Side-chain changes in a nanobody against a Steinernema USP8 dimerisation domain-containing protein

The nanobody covered a largely helical surface of the Steinernema USP8 dimerisation domain-containing protein, where methionine, leucine and tyrosine side chains lay among lysine, arginine and glutamate. All structures and outcomes described here were computed predictions, and none was measured.

Target sequence: MNSDVLIVLNPKVRFEQLVAKSTVNVQLHPSMPLMRLIDALCLMKRLYEEYFEARNLEYAYMYGMRILSVSKAVVSRQDYCSSMTHIIENKILSKEFYAQMEQIRDAINHTYAKEAELLSKNMQERREQLLSATVSPESEHA

Starting nanobody: QVQLVESGGGLVQAEGSLRLSCLVSGDPFDNFWYGWYRQAPGKQREFVARIIGPTLKDYADSVRGRFTISKDNSKKTLYLQMGSLQPEDTAVYYCRLPLVGSYWGQGTQVTVSS

Predicted structure:
Amino acid sequence: MNSDVLIVLNPKVRFEQLVAKSTVNVQLHPSMPLMRLIDALCLMKRLYEEYFEARNLEYAYMYGMRILSVSKAVVSRQDYCSSMTHIIENKILSKEFYAQMEQIRDAINHTYAKEAELLSKNMQERREQLLSATVSPESEHA
Amino acid sequence: QVQLVESGGGLVQAEGSLRLSCLVSGDPFDNFWYGWYRQAPGKQREFVARIIGPTLKDYADSVRGRFTISKDNSKKTLYLQMGSLQPEDTAVYYCRLPLVGSYWGQGTQVTVSS
Repeated sequence: MNSDVLIVLNPKVRFEQLVAKSTVNVQLHPSMPLMRLIDALCLMKRLYEEYFEARNLEYAYMYGMRILSVSKAVVSRQDYCSSMTHIIENKILSKEFYAQMEQIRDAINHTYAKEAELLSKNMQERREQLLSATVSPESEHA
Repeated sequence: QVQLVESGGGLVQAEGSLRLSCLVSGDPFDNFWYGWYRQAPGKQREFVARIIGPTLKDYADSVRGRFTISKDNSKKTLYLQMGSLQPEDTAVYYCRLPLVGSYWGQGTQVTVSS
């Protein structure tokens, strides 16, 4: 059985793999200017929105999770100040972004579950055909 | 890889208080999106509270002003302080990383008697 087929049959594992791809630790040089990180977040947010509008939900999820990781690094910086809270809270990590990310997560999990169900049904139908062929010796083996 | 273990539920009289705890393992430390959800008998799970980053907290309207979400990064523990409890708050309560969690644990039962 192809390893891709095994993953599709297991929506929980499939989603765990997407999470793993999406939560790679971001290592940022301490001397990188904070405004350059904020500019990168704005660019990543635009890419996220493009993927979301294109219904490329796995890529939208990956970029959304990376936005969260970089935002955490930004707010952990010693030079981060309260005047930057507006950018992070209102532009990057808005309530709309949260709602979209939950919708994306649910849509991906729904899709994975549906694809597992369809594949499982197709495999069960093939198994039943093979059993019928075995009971009727003139039938073709699969 | 990430595990979330809820505790602190129990039986409490109306107007009482409880504090729920959620131990997070497998995710070293972060200020990512954490949430509490609950499921009452015969109902769908519903959002209760979330904390994102260092400053953003949000609550369901039914609990706003009564519940407080917080986090202790050194103990890797998420908290839900529940005050002014009512029988309608009776549910199994779950913590979650909402974006990474397709998993629901056993939860912790909260029962509010009148």

Numbering ran sequentially along each chain, without an antibody scheme. Each variant was built from and compared with the baseline, the best design at that point.

T55L/V100M/S102G ranked lower than the starting design. In CDR2, leucine could not supply the hydrogen bond from T55 to target E89, while in CDR3 a longer methionine replaced the valine resting on target V19. Binder S102 had only grazed the surface. The variant could not be placed reliably, leaving the cause unresolved.

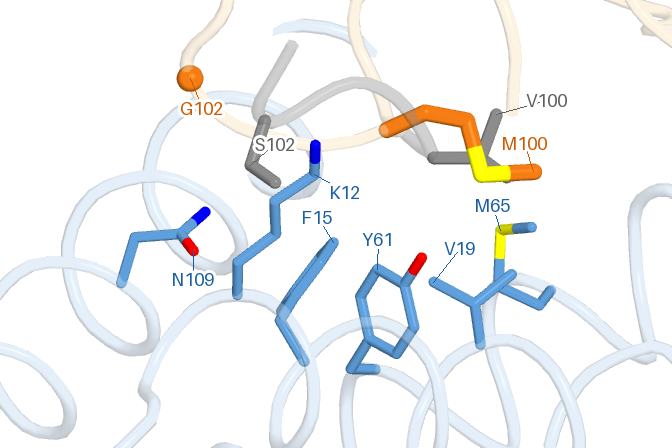
V100M and S102G near target K12, V19 and N109, with old side chains in gray, new ones in orange and target residues in blue. Throughout, dashed lines are the polar contacts of just the one model drawn; the text goes by what most predictions agree on, which may be fewer bonds.

R50Y also ranked lower. The CDR2 arginine had formed a salt bridge with target E102, which neutral tyrosine could not reproduce. That loss may have contributed, although no dependable model showed where the ring went.

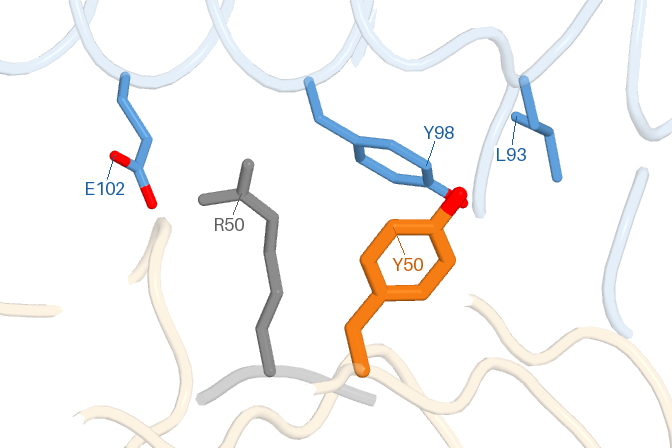
R50Y beside target L93, Y98 and E102.

D30E/R50P/G101D ranked lower, again with an uncertain binding mode. Binder D30 had been marginal, but proline removed the bridge to target E102 and may have strained the backbone. Aspartate replaced a flexible CDR3 glycine whose backbone had bonded to target R105.

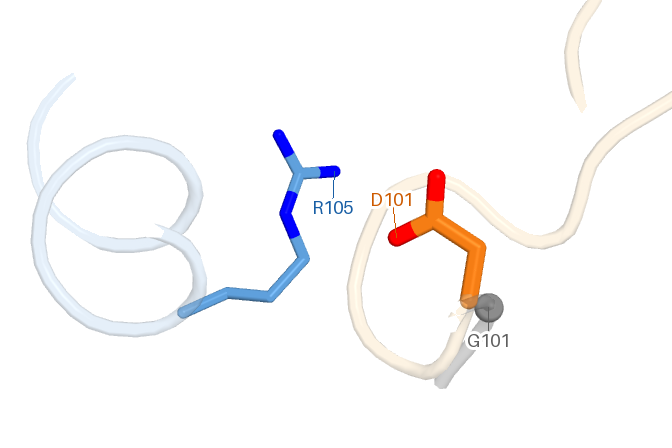
G101D beside target R105.

D30E/L99F ranked higher and became the baseline. In CDR3, L99 had lain against target M65 and M101. Phenylalanine kept the backbone hydrogen bond to target Y61 and reached L68, Y98, M101 and E102, suggesting that a broad ring better filled this largely nonpolar patch. In CDR1, E30 gained a backbone hydrogen bond to target K72. The pose shifted, moving binder W33 from target Y98 and M101 to M65 and L68. Neither change was tested alone.

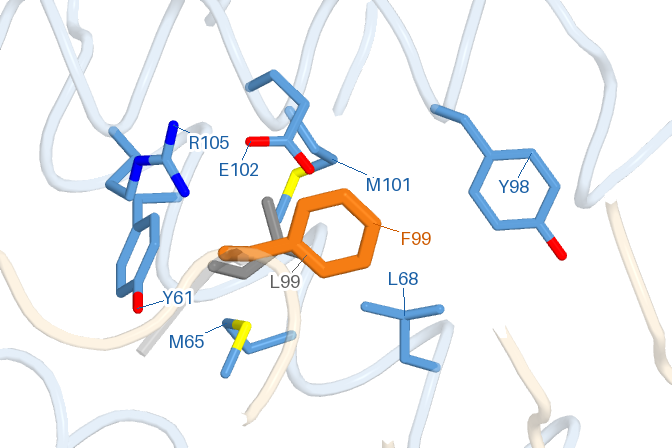
L99F among target Y61, M65, L68, Y98 and M101.

With S102D, the design ranked far lower. The CDR3 serine had skimmed target N109, and aspartate found no lasting partner. Target E102 exchanged its salt bridge with binder R50 for one with R96, and binder L56 left target I88, so the added charge probably acted indirectly.

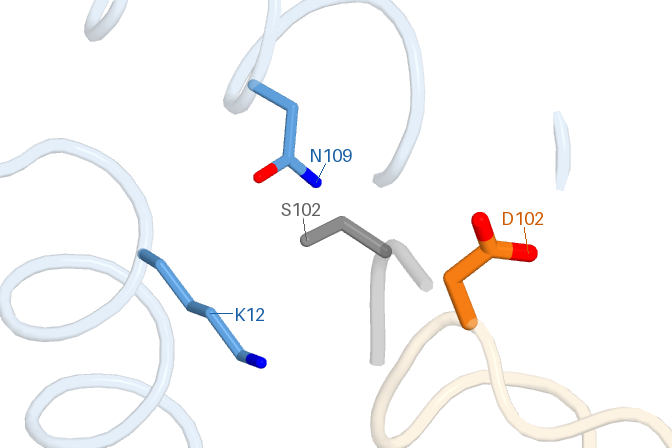
S102D near target K12 and N109.

F32S/Y59H likewise ranked far lower. Binder F32 and Y59 had made backbone hydrogen bonds to target K72 and K95, respectively, and both disappeared. So did the links from binder E30 and D58 to those lysines. Because the replacements retained the same backbone groups, the loops had presumably been repositioned.

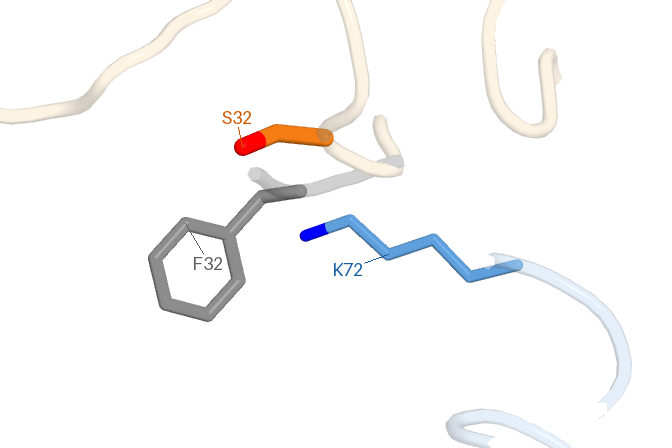
F32S near target K72, with the old binder laid onto the new pose.

W33F/T55R/V100T ranked higher and was carried forward. The smaller CDR1 ring still covered target M65 and L68. Binder T55 had by now only slight contact, whereas the longer arginine hydrogen-bonded to the backbone of target V75 and lay against Y80. Threonine, branched like valine, kept target V19 and added M65. Any of these changes could have contributed.

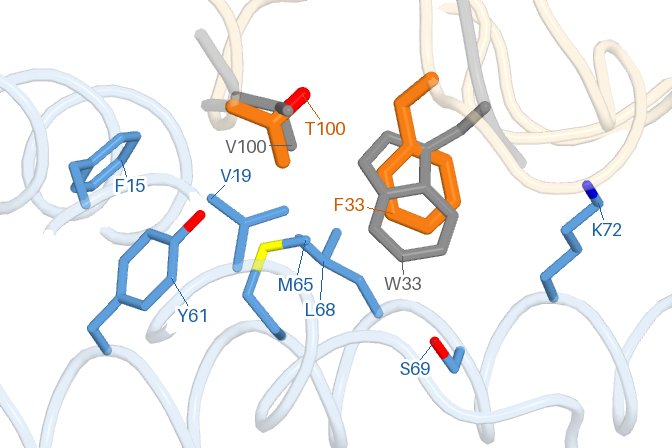
V100T and W33F near target V19, M65 and L68.

F33I/R50G/Y103L ranked far lower and gave no trustworthy complex. It removed the ring covering target M65 and L68, the arginine paired with target E102, and the tyrosine hydrogen-bonded to target K12. The costs of these losses could not be separated.

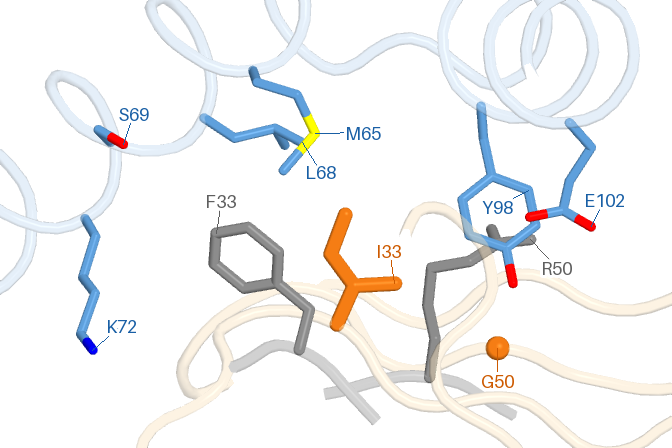
F33I and R50G near target M65, L68, Y98 and E102.

I52V/G53S/G101P ranked higher, giving a new baseline. Proline settled against target F15, although the backbone bonds from binder positions 98 and 101 to target R105 were lost. In CDR2, valine loosened contact with target L68 and Y98, and serine only brushed K72 and V75. Proline may have offered both nonpolar surface and a stiffer CDR3, but its effect was not isolated.

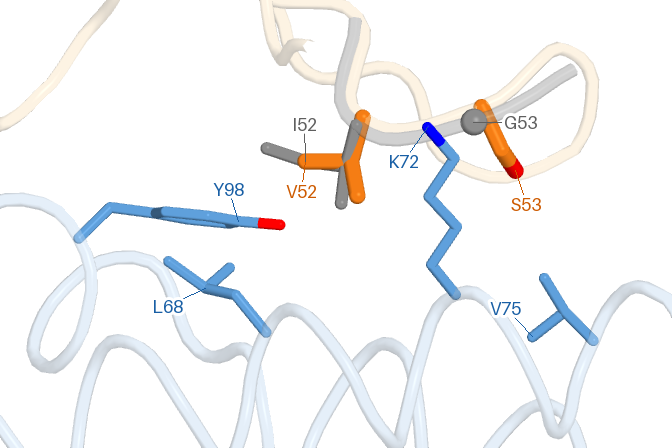
I52V and G53S near target L68, K72, V75 and Y98.

F32S/S102D ranked lower. Binder position 32 stayed in faint contact with target K72, and D102 now formed a salt bridge with target R105. However, target E102 again switched from binder R50 to R96, while target K95 lost its bonds to binder D58 and Y59. The new ion pair apparently did not offset the disturbance elsewhere.

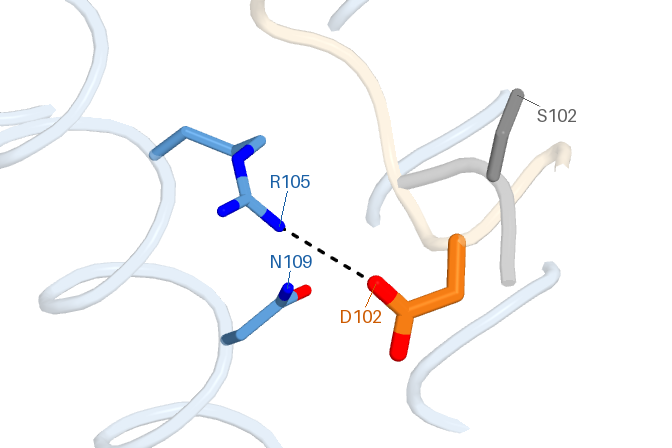
S102D beside target R105 and N109.

D58N/Y103F ranked about level with the baseline and was not adopted. Asparagine traded the salt bridge with target K95 for a hydrogen bond to Y98, perhaps an even exchange. Phenylalanine lay against target K12 as tyrosine had, suggesting that the hydroxyl mattered little here.

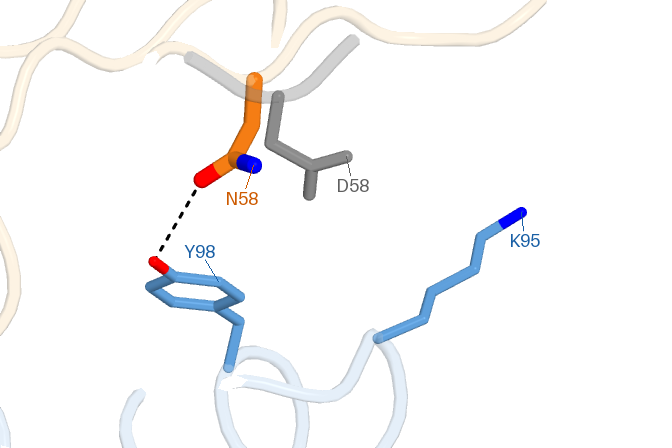
D58N beside target K95 and Y98.

N31D left the ranking essentially unchanged, and the baseline stood. Both CDR1 side chains scarcely reached target K72, so a negative charge near this lysine produced no salt bridge.

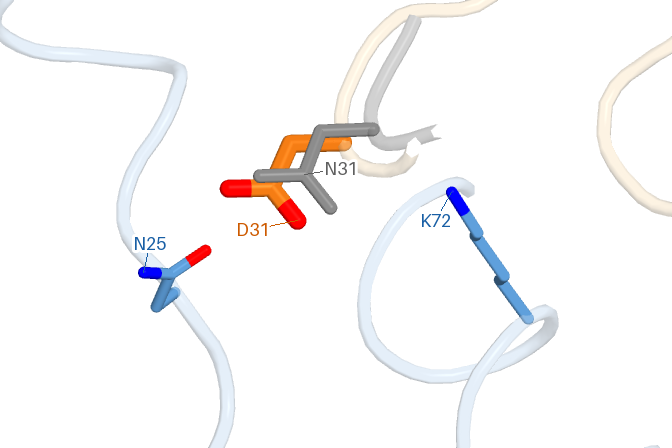
N31D near target N25 and K72.

N31T/R50I/D58G also ranked about the same and was set aside. Isoleucine preserved contact with target Y98, but the salt bridges from binder positions 50 and 58 were gone. A backbone bond from T31 to target K72 and contact between binder L56 and target I88 may have compensated. The bridge to target E102 was therefore dispensable in at least this setting.

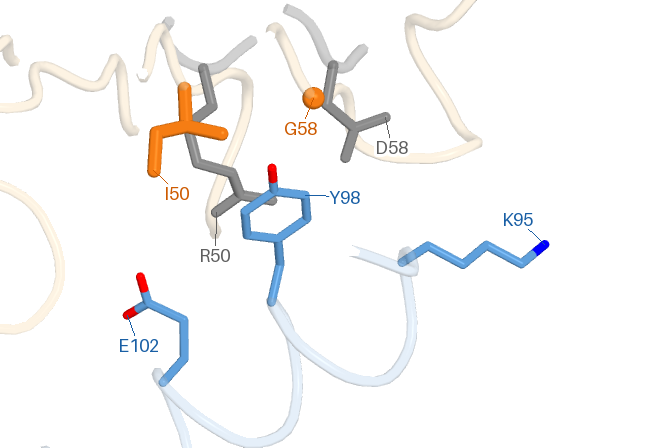
R50I and D58G near target K95, Y98 and E102.

F33Y/P98K/F99V ranked far lower, with no reliable placement. Valine was probably too short to span the target patch that F99 had covered from M65 to E102. The variant also put a hydroxyl near nonpolar target L68 and a positive charge near target R105, either of which could have added to the penalty.

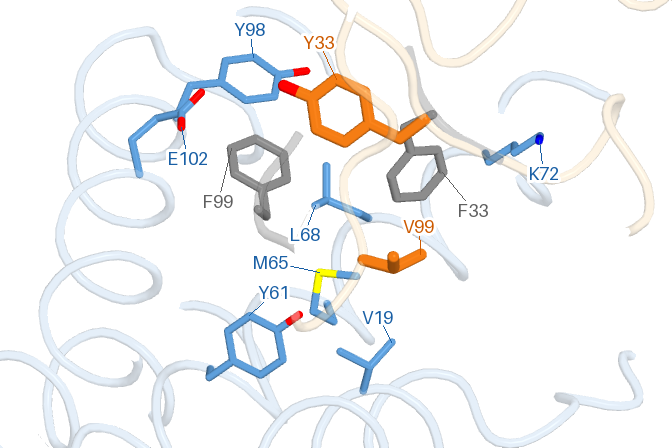
F99V and F33Y near target M65, L68 and Y98, with the variant laid onto the earlier design's pose.

R50L/R96W/P101I ranked far lower as well. Leucine still met target Y98 and tryptophan leaned on target E102, but that glutamate lost its bonds to binder R50 and Y37. Crowding a carboxylate while removing its polar partners was plausibly costly. Isoleucine also failed to keep proline's contact with target F15.

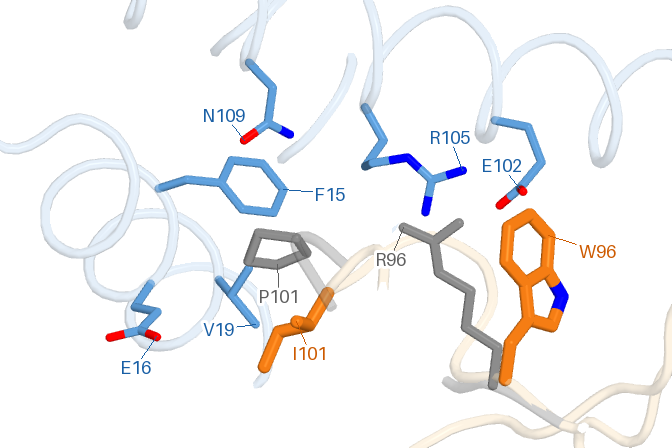
P101I and R96W near target F15, E102 and R105.

The single change P98E ranked higher and was retained. The CDR3 proline had lightly touched target E102 and R105, and glutamate had no consistent partner, so direct contacts did not explain the gain. Binder V52 closed onto target L68 and binder R96 onto target R105, hinting at a small readjustment, although binder D61 lost a salt bridge to target K95.

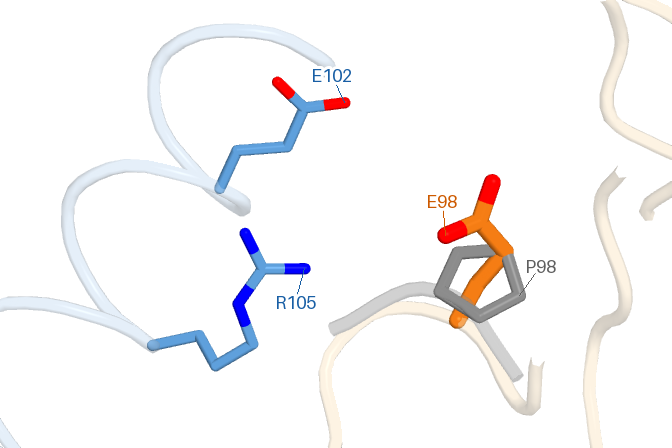
P98E near target E102 and R105.

N31S/R50Y ranked far lower, and the nanobody adopted a different pose. Tyrosine lay against target M32 and A40 and bonded to the backbone of R36, in place of arginine's contacts with target Y98 and E102. Binder position 31 moved from the fringe of target T23 and N25 to R66. The new contacts were apparently a poor substitute for the original site.

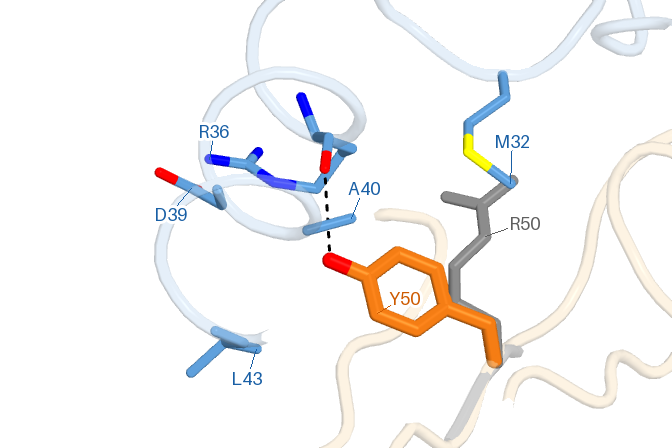
R50Y near target M32, R36 and A40, with the old binder laid onto the new pose.

The best design overall was the P98E variant, carrying D30E/W33F/I52V/G53S/T55R/P98E/L99F/V100T/G101P. It ranked far higher than the start, and its interface was predicted with confidence.

Final nanobody: QVQLVESGGGLVQAEGSLRLSCLVSGDPFENFFYGWYRQAPGKQREFVARIVSPRLKDYADSVRGRFTISKDNSKKTLYLQMGSLQPEDTAVYYCRLEFTPSYWGQGTQVTVSS

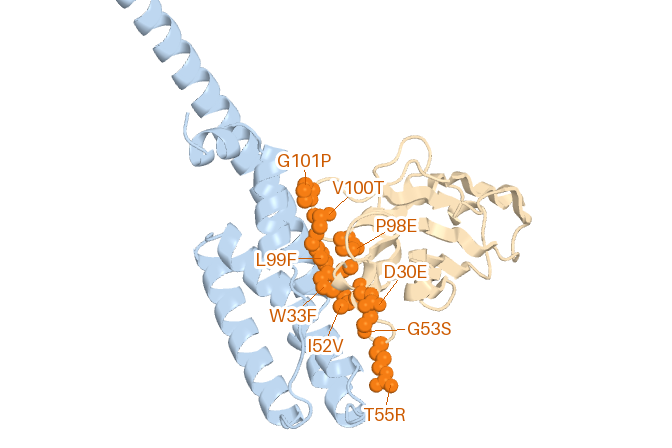
The final complex, with the target in pale blue, the binder in pale orange and side chains that differ from the start as orange spheres.

The predictions favored a nonpolar centre, with binder F99 spanning target M65, L68, Y98 and M101, and binder F33 sharing M65 and L68. Compact T100 and P101 suited target V19 and F15, while binder L56 covered target V75 and L93. Around this centre they favored polar partners: binder R50 and Y37 for target E102, binder D58 and the Y59 backbone for target K95, a backbone bond from E30 to target K72, and a long R55 reaching the backbone of target V75. Glutamate was preferred to proline at binder position 98, and position 31 tolerated some substitution.

The predictions disfavored aspartate at binder position 102 and tyrosine at 50, along with combinations that stripped the ring from 32, 33 or 99. Replacing binder R50 never raised the ranking and was tolerated only once, as isoleucine among other changes. A new salt bridge was no assurance of better predicted binding when established contacts were lost with it.